# Mutating a minibinder against a PIN domain protein

The target is a PIN domain-containing protein from Pseudomonadota.

Target sequence: MIPKIMNSKLVTRIVLDTNVCLDLFVFRDPRWTRLHAALKDGSVEAITRDDCRMEWSIVLRYPHLKLDDTARLQIAEEFDALIRCTAMPGLDTEAAKLPICKDKDDQKFLELSRDINADVLITKDKALLKLARKTRRDGLFAIMTPEAWTLETSALPQTTE

Starting binder sequence: NLLTPAEVAALPPEERERERRLMIRLFRKILQAAQGYLADSGVLTYDEDSDDLDSFLSDDEVVDTSGASAEDLEILEIYQALKAEYKYYKSQ

Predicted complex (target, then binder):
């Protein structure tokens, strides 16, 4: 067994914005096959919470996506099979301070990422991406596009011993 | 189910504004996903480096369907319909 990275987590923990979930589960964008495979084999642990999952559920009902009830149910089941929904307690009033997203409805993704000690928030939203330097500087989590995530995970040096 | 534009227009003003903001938020998430897909497939060209949060409102987008697959055309149809509806709600 190859030794894992010596930290408090054995698996990379991620949060996915709704636009990335649409890419993965609705549009089936072939550019993100590596991310989709990482979800399926458990090499990343994707986590959501009730309000983020609610946004996803509402988006799936938008009629222009042309999803009939059967397709919508199957997509929702795939999401729930791969992304764990947690009611992370807001117990810590001393939680680390977050930068404020210009789109206040995206603040919940930052809160979730902090509260679960995520390694990365993956998003296509420029308002969230503009905060990447601040969250990294403060030692909280990375924020990146699925493109950047794919490149970083493929560019990591492999050490042969 | 989401309300139609006619159903939204019939709502009391405060409820109408709440629905407008919901539509804008949800449509933006879909547009962001579809725009990236279409750009990578070569169907859509736009300024990816713009700081504009709503780049899909710009008339600078160029559409080229000459090499588009059936799947690309379906996603383009979703994108164009949603872009039109998004512009409507943003103008309210």
């Amino acid at each position: 067994m190859i030794p894992k990275i010596m930290n408090s987590k054995l698996v990379t923990r991620i949060v996915l914005d709704t636009n990335v979930c649409l890419d993965l589960f609705v549009f089936r964008d072939p550019r993100w096959t590596r991310l989709h495979a990482a979800l399926k084999d458990g090499s990343v642990e994707a986590i959501t919470r009730d309000d983020c999952r609610m946004e996803w559920s509402i988006v799936l009902r938008y009629p222009h996506l042309k999803l009939d009830d059967t397709a919508r149910l199957q997509i929702a089941e795939e999401f729930d099979a791969l992304i764990r929904c947690t009611a992370m307690p807001g117990l810590d009033t001393e939680a680390a301070k977050l930068p404020i997203c210009k789109d206040k409805d995206d603040q919940k993704f930052l809160e979730l990422s902090r509260d679960i000690n995520a390694d990365v928030l993956i998003t296509k939203d420029k308002a969230l991406l503009k905060l990447a330097r601040k969250t990294r500087r403060d030692g909280l989590f990375a924020i990146m596009t699925p493109e950047a995530w794919t490149l970083e995970t493929s560019a990591l040096p492999q050490t042969t011993e | 189910n989401l309300l139609t534009p006619a159903e939204v227009a019939a709502l009391p003003p405060e409820e109408r504004e709440r629905e407008r903001r919901l539509m804008i938020r949800l449509f933006r998430k879909i547009l962001q996903a579809a725009q990236g897909y279409l750009a990578d497939s070569g169907v859509l060209t736009y300024d990816e480096d713009s700081d504009d949060l709503d780049s899909f409102l710009s008339d600078d987008e160029v559409v080229d369907t000459s090499g588009a697959s059936a799947e690309d055309l379906e996603i383009l149809e979703i994108y164009q319909a949603l872009k039109a509806e998004y512009k409507y709600y943003k103008s309210q």

All structures and binding effects described here are computed predictions, not measurements.

## The helix flanks and the loop beside target K126

The first design combines the binder mutations A34Y and E85Q, and is predicted to bind far worse than the start. In helix 2, Y34 touches target F27 as alanine did, and in helix 3, Q85 keeps the hydrogen bond to target Y62. Elsewhere, binder R25 loses its salt bridge to target D105, and binder G36 its backbone hydrogen bond to target R31. The bulky tyrosine may displace helix 2, but neither mutation is isolated.

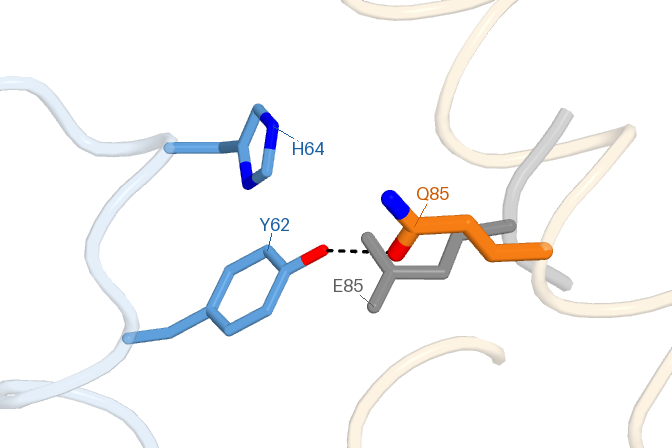
E85Q beside target Y62 and H64, with the old side chain gray, the new one orange and target residues blue. These views use one predicted model apiece and draw its polar contacts as dashes; the text goes by what most predictions agree on, which may be fewer bonds.

With E85T alone, the predicted effect is negative. Glutamate hydrogen-bonds to target Y62, whereas threonine finds no lasting partner, probably because it is too short. Nearby, binder A81 loses contact with target H64.

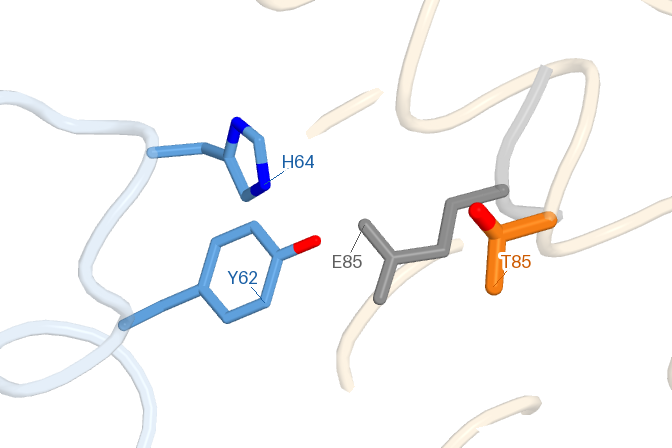
E85T with target Y62 and H64.

S50W, in a binder loop, leaves predicted binding about the same. The hydrogen bond to target K126 comes from the binder's backbone and survives. The new ring also rests against that lysine, to no evident benefit.

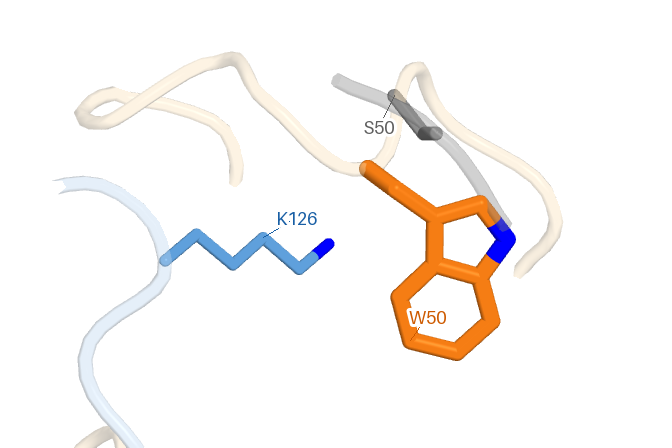
S50W beside target K126.

Pairing E77F with I78T in helix 3 gives a design predicted to bind worse. F77 only grazes target K66, where glutamate formed a salt bridge. T78 stays against target H64 and hydrogen-bonds to its backbone, but gives up isoleucine's contact with target L65. Either the lost charge pair or the lost nonpolar contact could be responsible.

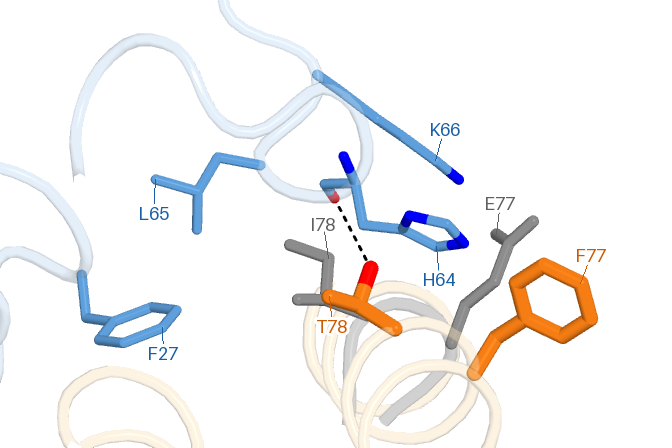
E77F and I78T among target F27, H64, L65 and K66.

## Helix 2 and the target's aromatic and acidic residues

The next design carries F27W and Y37N, both in helix 2, and the predicted effect is strongly negative. W27 lies against target Y62 much as phenylalanine did. Binder Y37 rested on target D29, while N37 merely brushes that residue and its neighbours. Extra bulk at 27 or lost packing at 37 may explain the result. The start remains the running best.

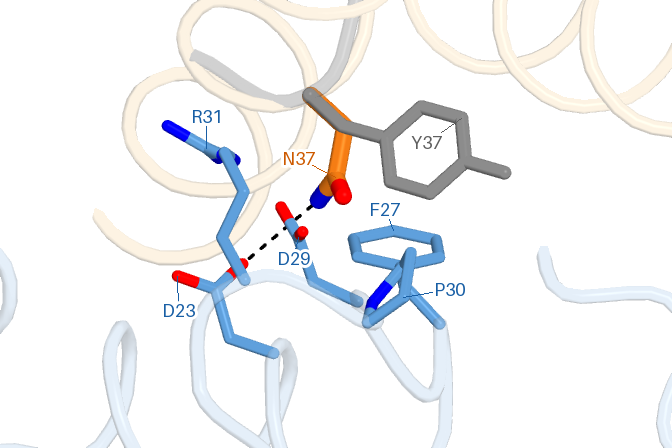
Y37N near target D23, F27, D29 and R31.

With F27M, the binder is predicted to bind better, and this design becomes the running best. Methionine keeps the contact with target Y62, and binder M23 and L26 now meet that ring too. A slimmer, flexible side chain may let its neighbours settle around the tyrosine, outweighing losses such as the salt bridge from binder R25 to target D105.

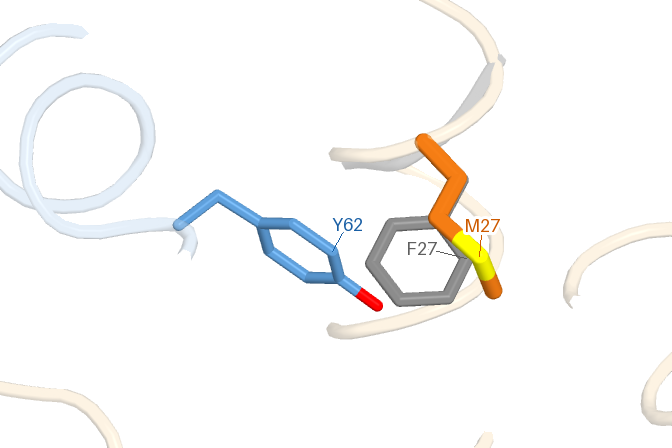
Binder F27M beside target Y62.

Adding R25I and E77D to the running best has a negative predicted effect. Binder R25 formed salt bridges with target E55, D103 and D106, while isoleucine retains only a contact with target D105. D77 preserves the salt bridge to target K66. Removing a positive charge from an acidic patch is the likelier cause, though the mutations are not tested separately.

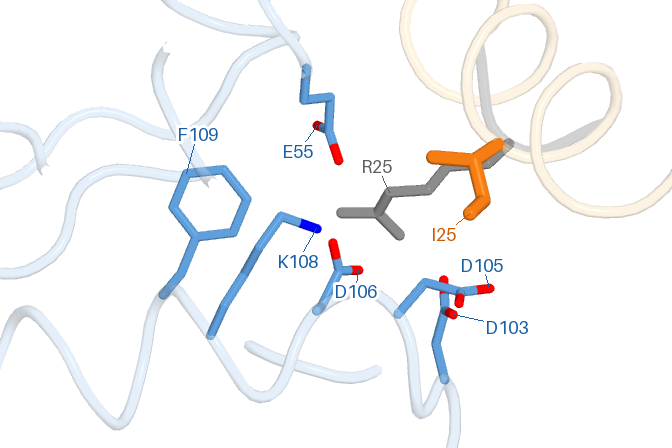
R25I among target E55, D103, D105 and D106.

Y37D makes little difference to predicted binding. Aspartate still touches target D29 and gains salt bridges to target R31 and K124, but its charge sits close to the negative charges of target D23 and D29. Attraction and repulsion may roughly cancel, and the running best keeps Y37.

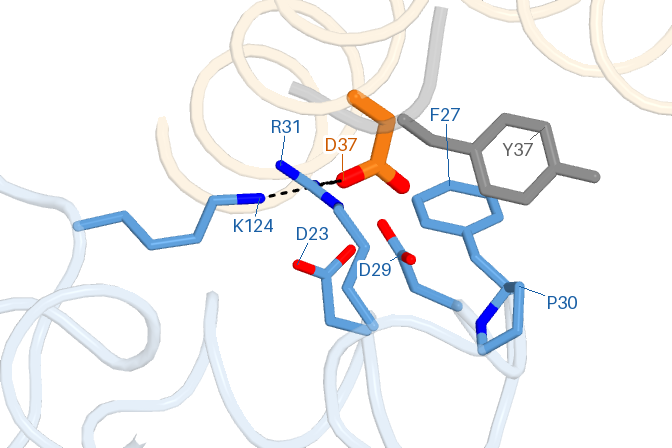
Y37D among target D23, D29, R31 and K124.

The design with A33S is predicted to bind better, so S33 joins M27 in the running best. Alanine sat against target N19 and F27. Serine touches target L22 and F27 and hydrogen-bonds to both the side chain and the backbone of target D23. Its hydroxyl appears to satisfy nearby polar groups while adding little bulk.

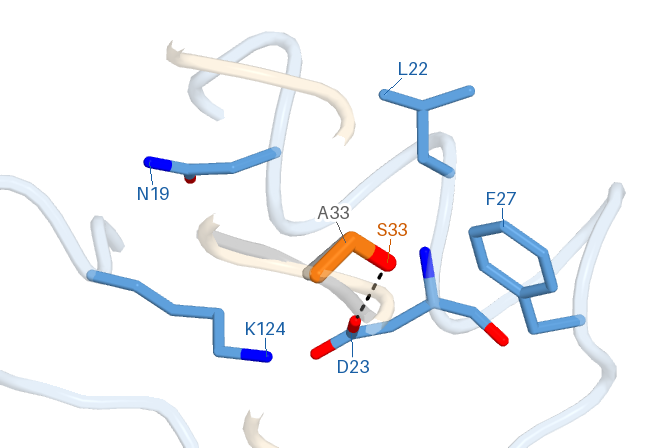
A33S with target N19, L22, D23 and F27.

For L26N with Q32H, the predicted effect is negative. Leucine lay across target I58, V59 and Y62, and the polar asparagine no longer reaches I58. Glutamine hydrogen-bonded to target N19, D125 and, through its backbone, K124, whereas histidine hardly engages the target. Both changes plausibly contribute, and neither is kept.

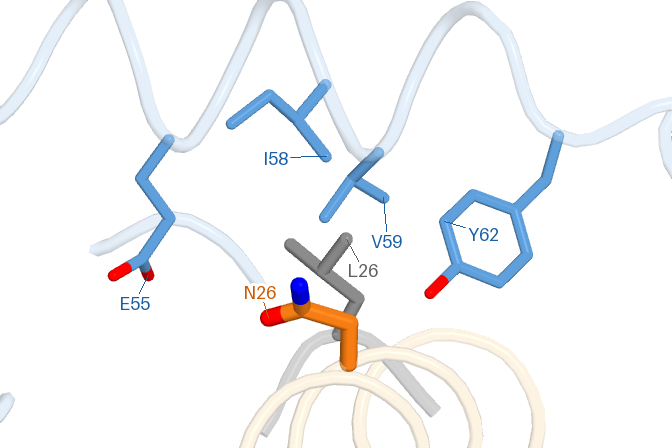
L26N facing target E55, I58, V59 and Y62.

## Around target Y62 and H64

M27G in helix 2 and L82T in helix 3 together yield a design predicted to bind better, and both enter the running best. Glycine all but gives up methionine's contact with target Y62. T82 stays against that tyrosine but loses leucine's contact with target H64. These local losses do not explain the gain. Smaller residues may let the helices reseat, since binder Q32, S33 and I78 gain packing against target D125, N19 and F27, respectively. Neither mutation can be credited alone.

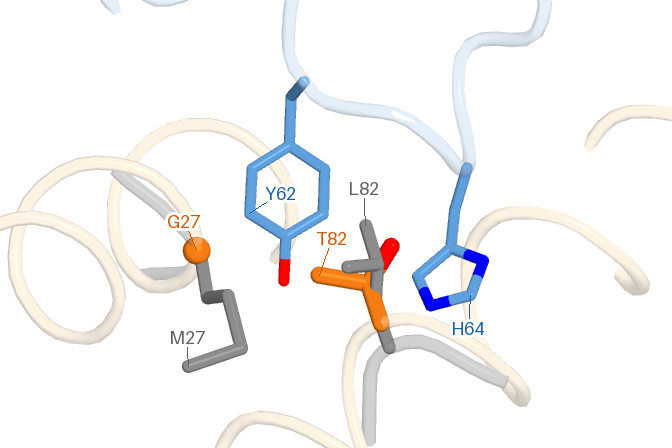
M27G and L82T with target Y62 and H64.

A81N, in helix 3, is about neutral for predicted binding. Asparagine leans on target H64 just as alanine does, and its amide finds no new partner on the target. A81 stays.

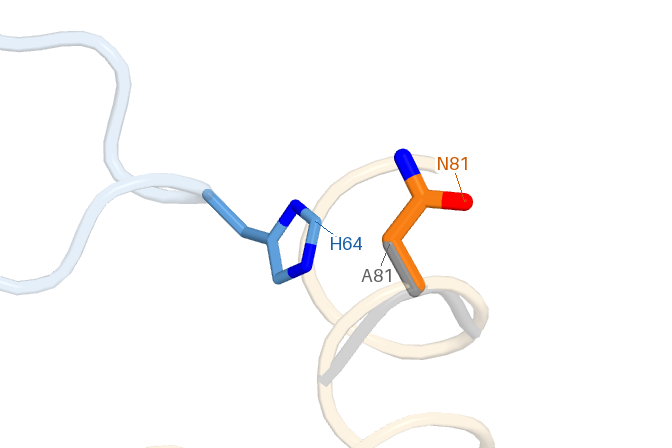
A81N beside target H64.

With L2R, near the binder's N terminus, the design is predicted to bind about as well as the running best. Leucine touches target I58, R61, Y62 and P63. Arginine keeps the R61 and P63 contacts and forms a backbone-to-backbone hydrogen bond with R61, which may offset the reduced packing. The mutation is not carried forward.

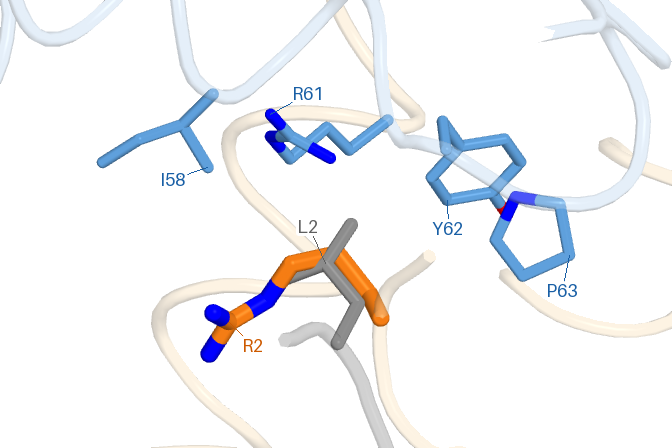
L2R near target I58, R61, Y62 and P63.

## The charged patches and the surface from target I58 to H64

Back in helix 2, R25H produces no appreciable change in predicted binding. The salt bridge to target E55 becomes a hydrogen bond, the contact with target D105 remains, and arginine's charge no longer sits beside target K108. A polar partner for E55 may be enough in this setting. The running best retains R25.

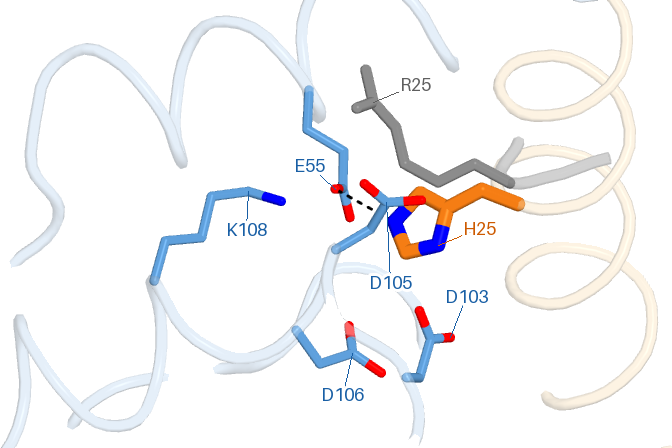
R25H among target E55, D103, D105, D106 and K108.

Combining the loop mutation L53F with A81L leaves predicted binding essentially level. F53 keeps leucine's contacts with target K126, A127 and K130 and also reaches target K102, while L81 takes over alanine's contact with target H64. The added nonpolar surface brings no net advantage, and neither mutation is kept.

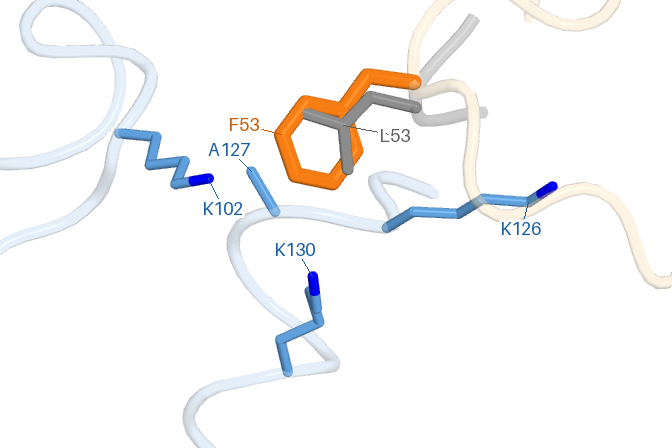
L53F with target K102, K126, A127 and K130.

When A81L is paired with L26Q, the design is predicted to bind far worse. The binder cannot be placed reliably on the target, so there are no new contacts to interpret. Because A81L is tolerated alongside L53F, suspicion falls on L26Q, which replaces the leucine lying against target I58, V59 and Y62 with a polar amide. The earlier design containing L26N fits this reading.

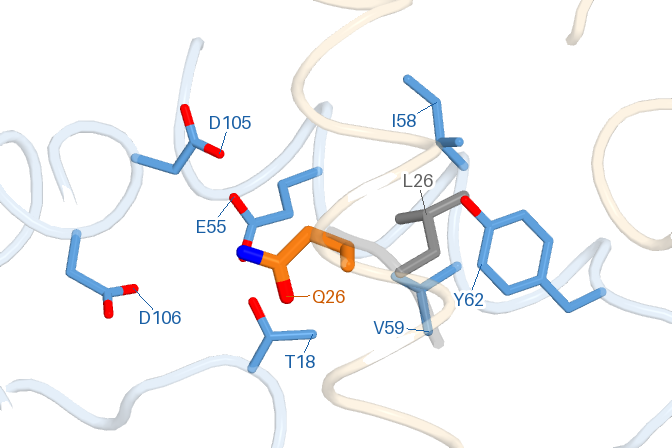
L26Q with target E55, I58, V59 and Y62.

A81Y has a roughly neutral predicted effect and is not adopted. Tyrosine, like alanine, contacts only target H64. Together with the asparagine and leucine variants, this suggests that position 81 has room for larger side chains but gains little from them.

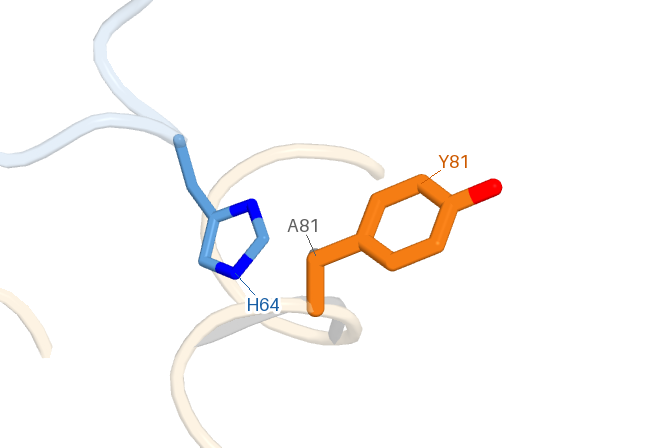
A81Y beside target H64.

## The interface as a whole

The best design overall carries F27G (by way of methionine), A33S and L82T. It is predicted to bind far better than the start, with a confidently modelled interface.

Final binder sequence: NLLTPAEVAALPPEERERERRLMIRLGRKILQSAQGYLADSGVLTYDEDSDDLDSFLSDDEVVDTSGASAEDLEILEIYQATKAEYKYYKSQ

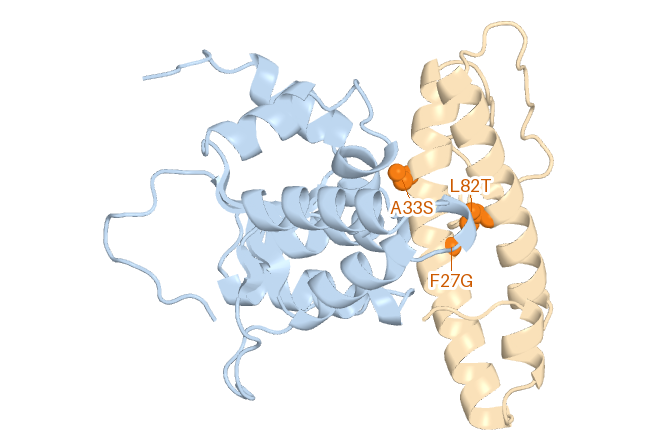
The final complex, with the target pale blue, the binder pale orange and side chains that differ from the start as orange spheres.

The predictions favor a binder whose helix 2 matches both the nonpolar and the acidic parts of this target. Hydrophobic L26 and I30 cover the surface around target V59 and Y62, while R25, R28 and K29 pair with target carboxylates, although histidine also serves at 25. Q32 supplies hydrogen bonds, and a small hydroxyl side chain at 33 reaches target D23. At binder position 27, methionine is favored over phenylalanine, and glycine does better still when accompanied by T82.

On helix 3, the favored pattern is an acid at 77 for target K66, a hydrophobic residue at 78 for target L65, and a glutamate at 85 that can reach target Y62. Binder positions 2, 50, 53 and 81 tolerate substitution without a predicted gain, as does 37 with aspartate.

The predictions argue against shortening E85 to threonine and, from paired mutations, against polar amides at 26. Large rings at 27 or 34, isoleucine at 25, histidine at 32 and asparagine at 37 also call for caution, though each is seen only alongside another mutation.